User: The target is sulredoxin from Methanomassiliicoccales, and the binder is an antibody Fv. What is the site like?

Target: MVKTVVCLTSEVLPGSMRSVEVIGRSVLVVNVEGTFYAIDGICSHGLADLSRGKLEGHILQCPRHEARFDVRNGKVLSGPVAIEGRAWDLRTYPVFVEKGCLTVDV

Starting design: VH: QVQLVQSGAEVKKPGASVKVSCKAFGYTLTKYGLHWVRQAPGQGLEWVGWINGYNGSTNYAQKFQGRVTMTRDTSISTAYMELSRLRSDDTAVYYCARELGDYYPLAIWGQGTMVTVSS VL: DIQMTQSPSSVSASVGDRVTIACRASESVFGALNWYQQRPGKAPQLLIYAASKLHSGVPSRFSGSGSGTDFTLTINSLQPEDFATYYCQQDFREPLTFGGGTKLEIK

The two are predicted to dock like this:
């Protein structure tokens, strides 16, 4: 497990997200109405970049085959599965806010 | 036997359009993404775009946006790519290719369709 | 767009040789890297996906390695049918992009 300062809280506005790389892993930091979450930045159905997806509230839609995830807990939500295959729950990571900095524990 | 069979070679003049077909055999068209990739003579591979077989949504490389349309007709297991306002640098072999399924690599390729644009 | 750079652009080798082809992405694609083989006059064929996974039916003399920005295709003990052009391709972000190709020629 590696605790890493990834950015300032001011760099991830409410309703936005930021992709960061931590020890060779893509991590997506998401601000949902002032609460920060960190999840895998790579879609579990394939290896697509989730930072290019559409975020509405706490629901993130993958840009490729439209798998949908709850960013607060990484759970795969119901919705059209575009293609043969499946998506799995995303890994979540502990997030800490200290002195205006975001730290992720990977 | 899973395979993709494409329509025959086309010769077109600048400014015309071409519509290439890709018929799927041995699998259900709506269960996979289908991509189009082209290769100019003696050149490398270039991604044109893809169509979601399930819901028909598309995404195109920016350079083709506004000139390309990808469709599918699930009743005859056939996908199409139409490229309009052709110019000489559109001369290429055009391939359709199906995703693997669990990952996005292009596992099944059609034989290619040569499109020649000349005045 | 993520640019993919292959090296070398061509290589001459003999049957039985070991060949290594490099592919570099302009930014991390993590593990989203595929390799294709294209014989003259034929459509490409999938060899390796997800950086290192061997596609069904591909001989074990082919292997892929790497992550992030730097990837390698290795062909052990070249066979006559391996003389072809090889392409890497990232599928992390659209537009999907290919390397420029590496032509493997008989010495």
């Amino acid at each position: 497990m590696v605790k890493t300062v990834v950015c300032l809280t001011s760099e991830v506005l409410p309703g936005s997200m930021r992709s960061v790389e931590v020890i060779g892993r893509s991590v997506l930091v998401v601000n949902v109405e002032g609460t920060f979450y960190a999840i895998d930045g790579i879609c579990s159905h394939g290896l697509a970049d989730l930072s290019r997806g559409k975020l509405e509230g706490h629901i993130l839609q993958c840009p490729r085959h439209e798998a949908r995830f709850d960013v607060r807990n990484g759970k795969v939500l119901s919705g059209p599965v575009a293609i043969e295959g499946r998506a799995w729950d995303l890994r979540t990571y502990p997030v800490f806010v200290e002195k205006g900095c975001l730290t992720v524990d990977v | 036997q899973v395979q993709l069979v494409q329509s025959g070679a086309e010769v077109k003049k600048p400014g015309a359009s071409v519509k290439v077909s890709c018929k799927a055999f041995g699998y259900t068209l709506t269960k996979y993404g289908l991509h189009w990739v082209r290769q100019a003579p003696g050149q490398g591979l270039e991604w044109v775009g893809w169509i979601n077989g399930y819901n028909g949504s598309t995404n195109y490389a920016q350079k083709f946006q506004g000139r390309v349309t990808m469709t599918r007709d699930t009743s005859i297991s056939t996908a199409y790519m139409e490229l309009s306002r052709l110019r000489s640098d559109d001369t290429a072999v055009y391939y359709c290719a199906r995703e693997l399924g669990d990952y996005y690599p292009l596992a099944i390729w059609g034989q290619g369709t040569m499109v020649t644009v000349s005045s | 767009d993520i640019q993919m750079t292959q090296s070398p652009s061509s290589v001459s080798a003999s049957v039985g040789d070991r060949v290594t082809i490099a592919c570099r992405a302009s930014e991390s694609v993590f593990g989203a890297l595929n390799w294709y083989q294209q014989r003259p006059g034929k459509a490409p064929q999938l060899l390796i996906y997800a950086a290192s996974k061997l596609h069904s039916g591909v001989p074990s003399r082919f292997s892929g390695s790497g992550s992030g920005t730097d990837f390698t295709l290795t062909i052990n003990s070249l066979q006559p049918e391996d003389f072809a052009t090889y392409y890497c391709q990232q599928d992390f972000r659209e537009p999907l992009t290919f390397g420029g190709g590496t032509k493997l020629e008989i010495k």

Model: It is mostly loops, mixing charged side chains such as D49, R64 and E66 with histidines and hydrophobic residues such as L47. Target residues have no prefix, while H: and L: mark the binder's heavy and light chains, each numbered sequentially. All structures and effects here come from comparing computed models, not from measurements.

User: What does H:N55Y do to binding?

Model: It sharply weakens predicted binding. H:N55, in CDR-H2, hydrogen-bonds to E66, and tyrosine is probably too long to take over that bond. The mutant has no reliable placement on the target, so its contacts are unknown.

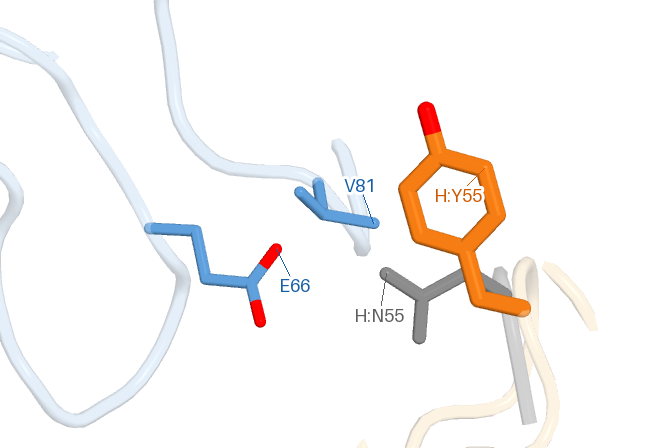
H:N55Y beside E66 and V81, with the old side chain gray, the new one orange and target residues blue. Each close-up shows one of several predicted models, with close polar atoms joined by dashes; a bond that most other predictions lack is treated as absent in the text.

User: Is binding lower or higher after H:S57Y?

Model: Much lower, as modelled. H:S57, also in CDR-H2, only grazes E66, and with tyrosine the complex becomes uncertain. A bulky ring may fit poorly beside that carboxylate.

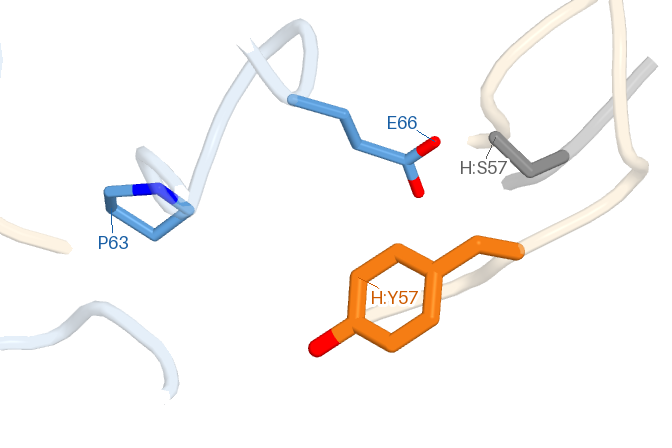
H:S57Y with the target's P63 and E66.

User: Say whether combining H:Y32P, H:Y54A, L:F92L and L:R93H raises binding.

Model: It doesn't; predicted binding falls steeply. In the starting design, H:Y32 in CDR-H1 rests against E84, and H:Y54 in CDR-H2 against A82. In CDR-L3, L:F92 covers I42, A48 and D49, while L:R93 forms a salt bridge with D49. Losing those rings and the charge pair plausibly explains why no clear binding mode emerges, but the blame cannot be divided.

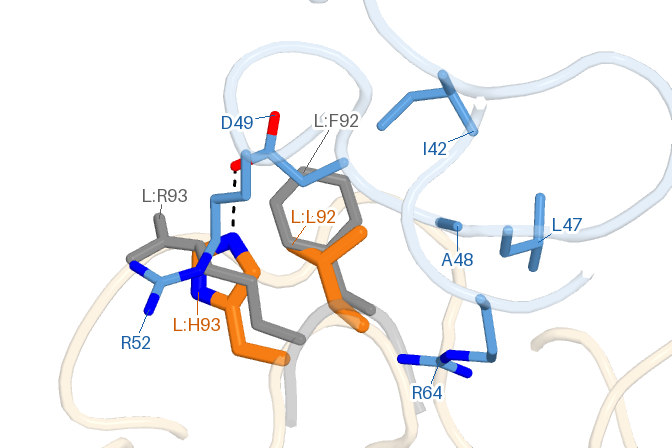
L:F92L and L:R93H near the target's I42, A48, D49 and R52.

User: Is binding worse or better with L:F30L?

Model: Far worse in the prediction. L:F30, in CDR-L1, lies across E21, G24, R25, S26 and I42, whereas the mutant cannot be placed with confidence. Leucine is also hydrophobic, which suggests that this patch needs the breadth of a flat ring.

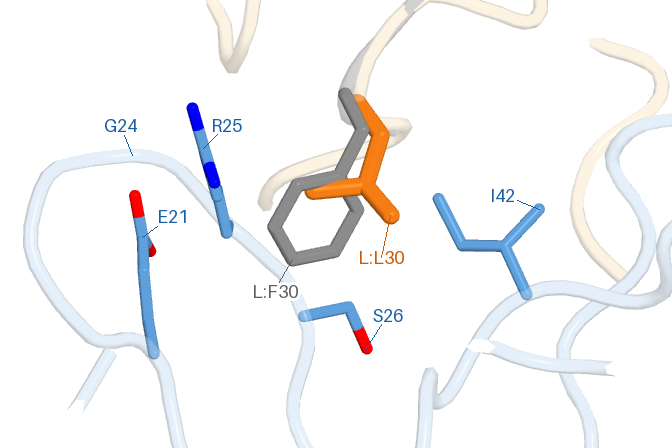
L:F30L laid onto the earlier design's pose, with the target's E21, G24, R25, S26 and I42.

User: I only have budget for mutants that improve binding. Does H:Y32A with H:N55F, L:F30L and L:R93N qualify?

Model: It doesn't; computed binding drops a long way. It replaces side chains that meet E84, E66, the R25 patch and D49, and yields no dependable structure. L:F30L is damaging alone, so this says little about the other three.

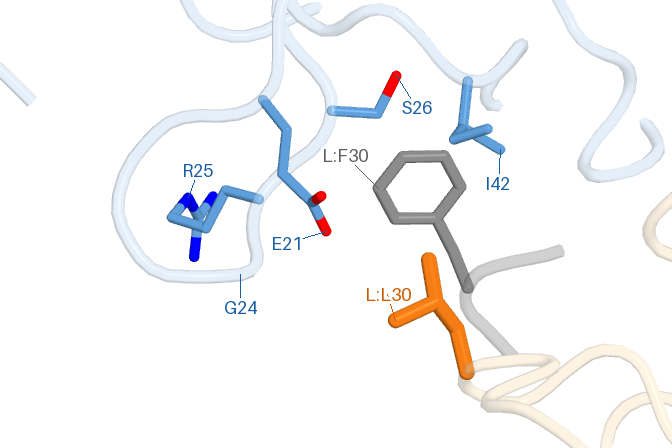
The L:F30L part of this mutant, beside the target's E21, R25, S26 and I42.

User: Is the H:G33M mutant a stronger binder?

Model: Yes, it is predicted to be stronger. H:G33, in CDR-H1, just brushes I83, while methionine reaches H65. Its flexible, nonpolar chain probably fills space against the histidine ring. Other contacts shift too: H:W50 leaves H65, H:Y104 meets L47, and L:F92 gains a backbone hydrogen bond to R64. This mutant becomes the running best.

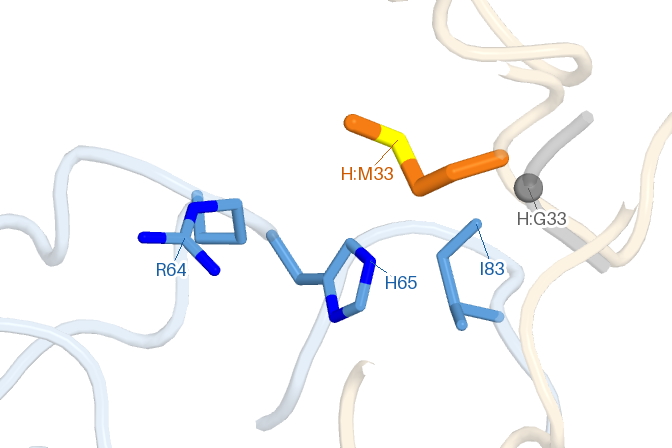
H:G33M with the target's R64, H65 and I83.

User: What does adding L:E94D do to binding?

Model: Nothing notable; modelled binding holds steady. L:E94, in CDR-L3, lies against R64 and forms a salt bridge with it. The shorter aspartate keeps only the bridge, suggesting that charge matters more than length here. The running best keeps glutamate.

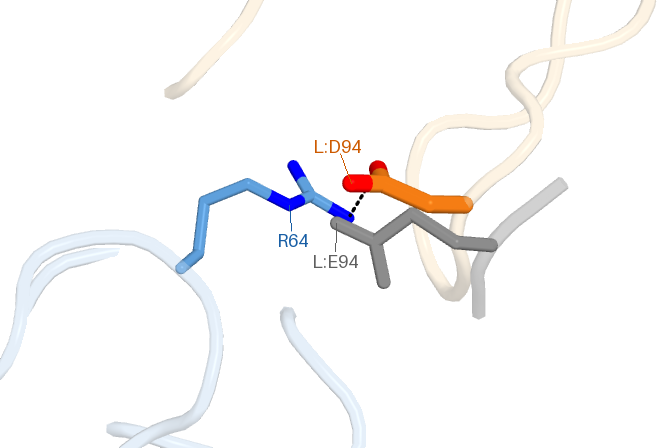
L:E94D beside the target's R64.

User: Is binding lower or higher after H:Y103N, H:Y104E, L:F30N and L:G31V together?

Model: Lower, by prediction. In CDR-H3 of the running best, H:Y103 leans on L47, and H:Y104 spans G46, L47, A48, R64 and H65. In CDR-L1, L:F30 covers its patch and L:G31 skims L47. Trading three rings for smaller polar groups probably costs packing, though the mutant's geometry is too uncertain to confirm it.

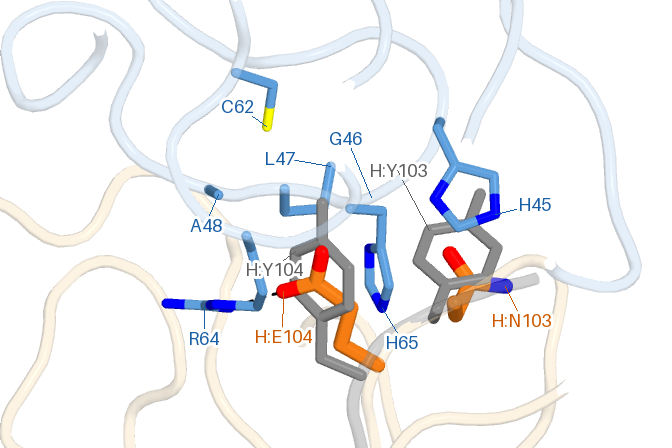
H:Y104E and H:Y103N near the target's G46, L47, A48, R64 and H65.

User: Say whether H:S57R, H:Y104L, L:G31L and L:E94D together raise binding.

Model: They do, in the model. Where serine hardly reaches E66, H:R57 lies against it and forms a salt bridge. H:L104 retains R64 and H65 from the tyrosine's wider footprint, L:L31 still only skims L47, and L:D94 keeps the bridge to R64. Nearby, L:F92 loses touch with I42.

The new charge pair is a plausible source of the gain, but no mutant isolates it. All four mutations join H:G33M in the running best.

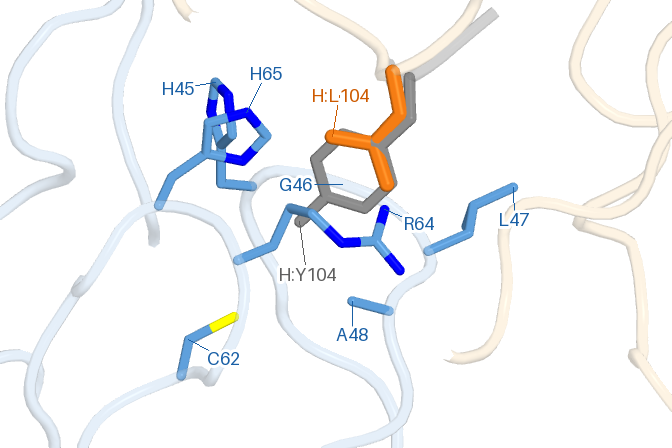
H:Y104L with the target's G46, L47, A48, R64 and H65.

User: On this background, is binding worse or better with L:F30L?

Model: Again it is predicted to be far worse. Without the ring over E21, G24, R25, S26 and I42, the binder has no convincing orientation. The improvements elsewhere apparently cannot compensate.

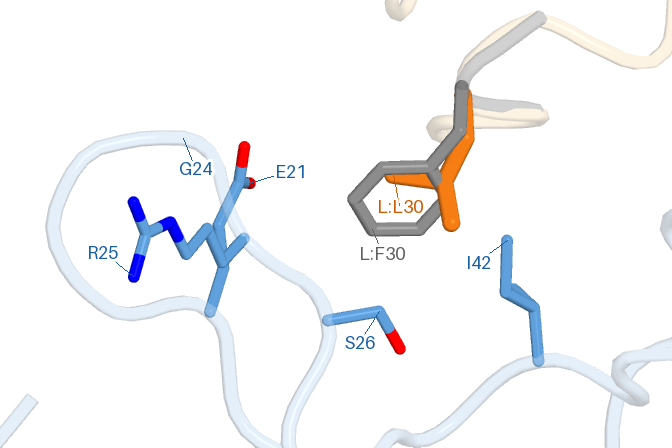
L:F30L against the target's E21, G24, R25, S26 and I42.

User: Does L:R93A qualify for my budget?

Model: It doesn't; expected binding goes down. L:R93 touches both D49 and R52, pairing with the first but sitting near the positive charge of the second. Alanine touches only R52, and L:F92 regains I42. The salt bridge seems to be worth more than relief from the repulsion, so arginine stays.

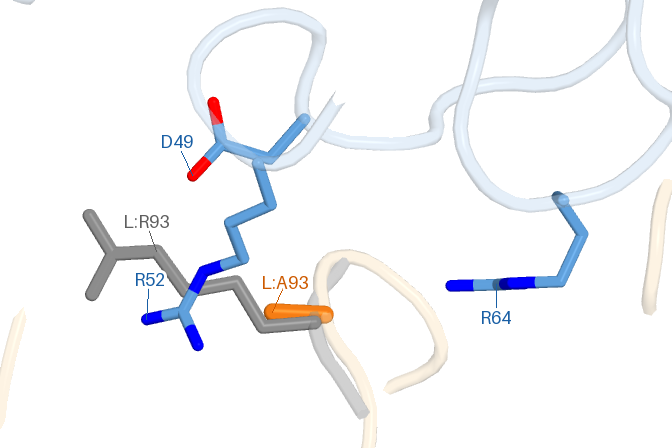
L:R93A with the target's D49, R52 and R64.

User: Is the H:D102Q mutant a stronger binder?

Model: Yes, stronger as computed. H:D102, in CDR-H3, makes only glancing contact with H45, E84 and G85. Glutamine hydrogen-bonds to the backbones of H45 and R86, and H:N52 settles against I83. The longer amide can donate hydrogen bonds that aspartate cannot, and it removes a negative charge near E84; both may help. The running best takes on H:D102Q.

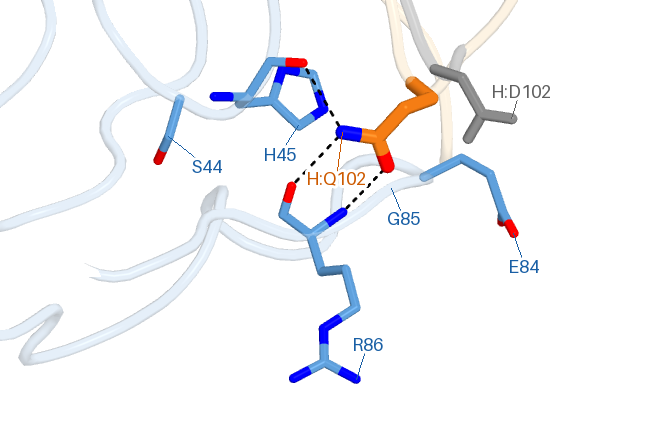
H:D102Q among the target's S44, H45, E84, G85 and R86.

User: What does L:F30G do to binding?

Model: It greatly weakens predicted binding. Glycine keeps no lasting contact with the target, leaving the phenylalanine's patch bare. H:Q102 picks up G85, while H:N52 loses I83. As with leucine, the missing ring surface is the likely cause.

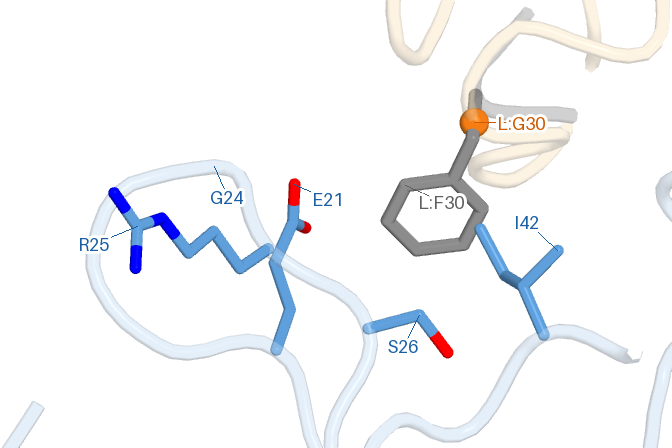
L:F30G beside the target's E21, G24, R25, S26 and I42.

User: Is binding lower or higher after H:M33V, H:R57P, L:S28Y and L:F30L?

Model: Much lower in the model. This removes the methionine on H65, the salt bridge to E66 and the ring on the R25 patch, and enlarges a CDR-L1 serine that scarcely reaches E21. The new contacts cannot be trusted, and L:F30L could account for the drop by itself.

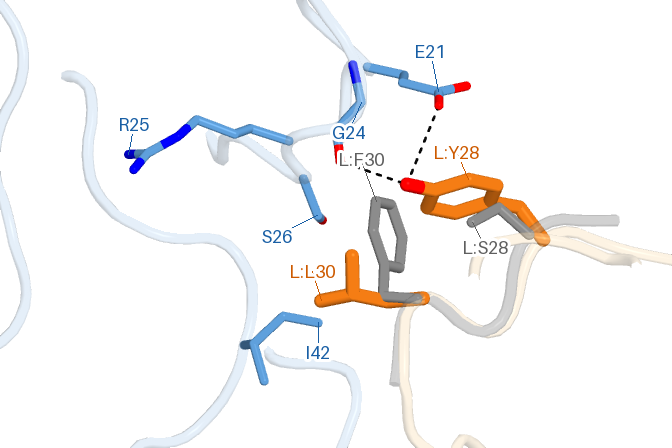
L:F30L and L:S28Y near the target's E21, R25, S26 and I42.

User: Say whether H:Y32H, H:R57W, L:F92L and L:L96N together raise binding.

Model: They don't; predicted binding falls heavily. In the running best, H:Y32 meets E84, H:R57 pairs with E66, L:F92 sits on A48 and D49, and L:L96 in CDR-L3 lightly touches R64. The mutant has no well-defined bound arrangement. Tryptophan at H:57 may fit as poorly as tyrosine seems to, but these effects cannot be separated.

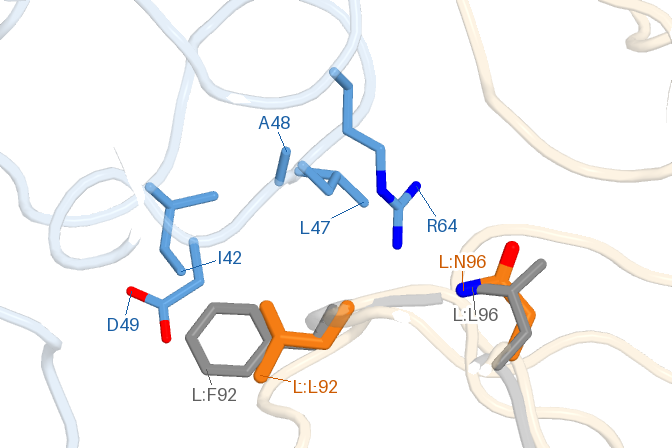
L:F92L and L:L96N with the target's I42, A48, D49 and R64.

User: Which design is best overall?

Model: The one carrying H:G33M, H:S57R, H:D102Q, H:Y104L, L:G31L and L:E94D. Its predicted binding is far better than the starting design's, with moderate confidence in the modelled interface.

Final design: VH: QVQLVQSGAEVKKPGASVKVSCKAFGYTLTKYMLHWVRQAPGQGLEWVGWINGYNGRTNYAQKFQGRVTMTRDTSISTAYMELSRLRSDDTAVYYCARELGQYLPLAIWGQGTMVTVSS VL: DIQMTQSPSSVSASVGDRVTIACRASESVFLALNWYQQRPGKAPQLLIYAASKLHSGVPSRFSGSGSGTDFTLTINSLQPEDFATYYCQQDFRDPLTFGGGTKLEIK

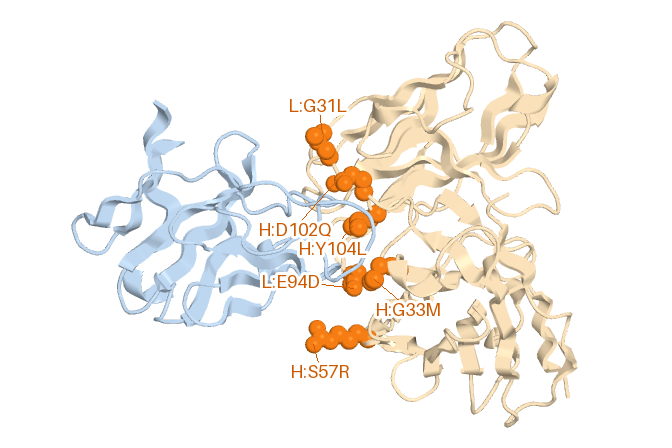
The whole final complex, with the target pale blue, the binder pale orange and side chains that differ from the start as orange spheres.

User: So what does this target want from a binder?

Model: On the light chain, the predictions favor phenylalanine at L:30 to cover the patch around R25 and I42, and arginine at L:93 to pair with D49. Either acidic side chain at L:94 serves for R64.

On the heavy chain, they favor methionine at H:33 against H65, a small amide at H:55 for E66, and glutamine at H:102 to reach the backbones of H45 and R86. Arginine at H:57 facing E66 and leucine at H:104 are supported only as part of a combination. The rings at H:32, H:54, H:103 and L:92 supply packing and look worth keeping, though none is changed alone.

The predictions argue against shrinking L:F30, giving up the salt bridge to D49, or placing bulky aromatics beside E66 at H:55 or H:57.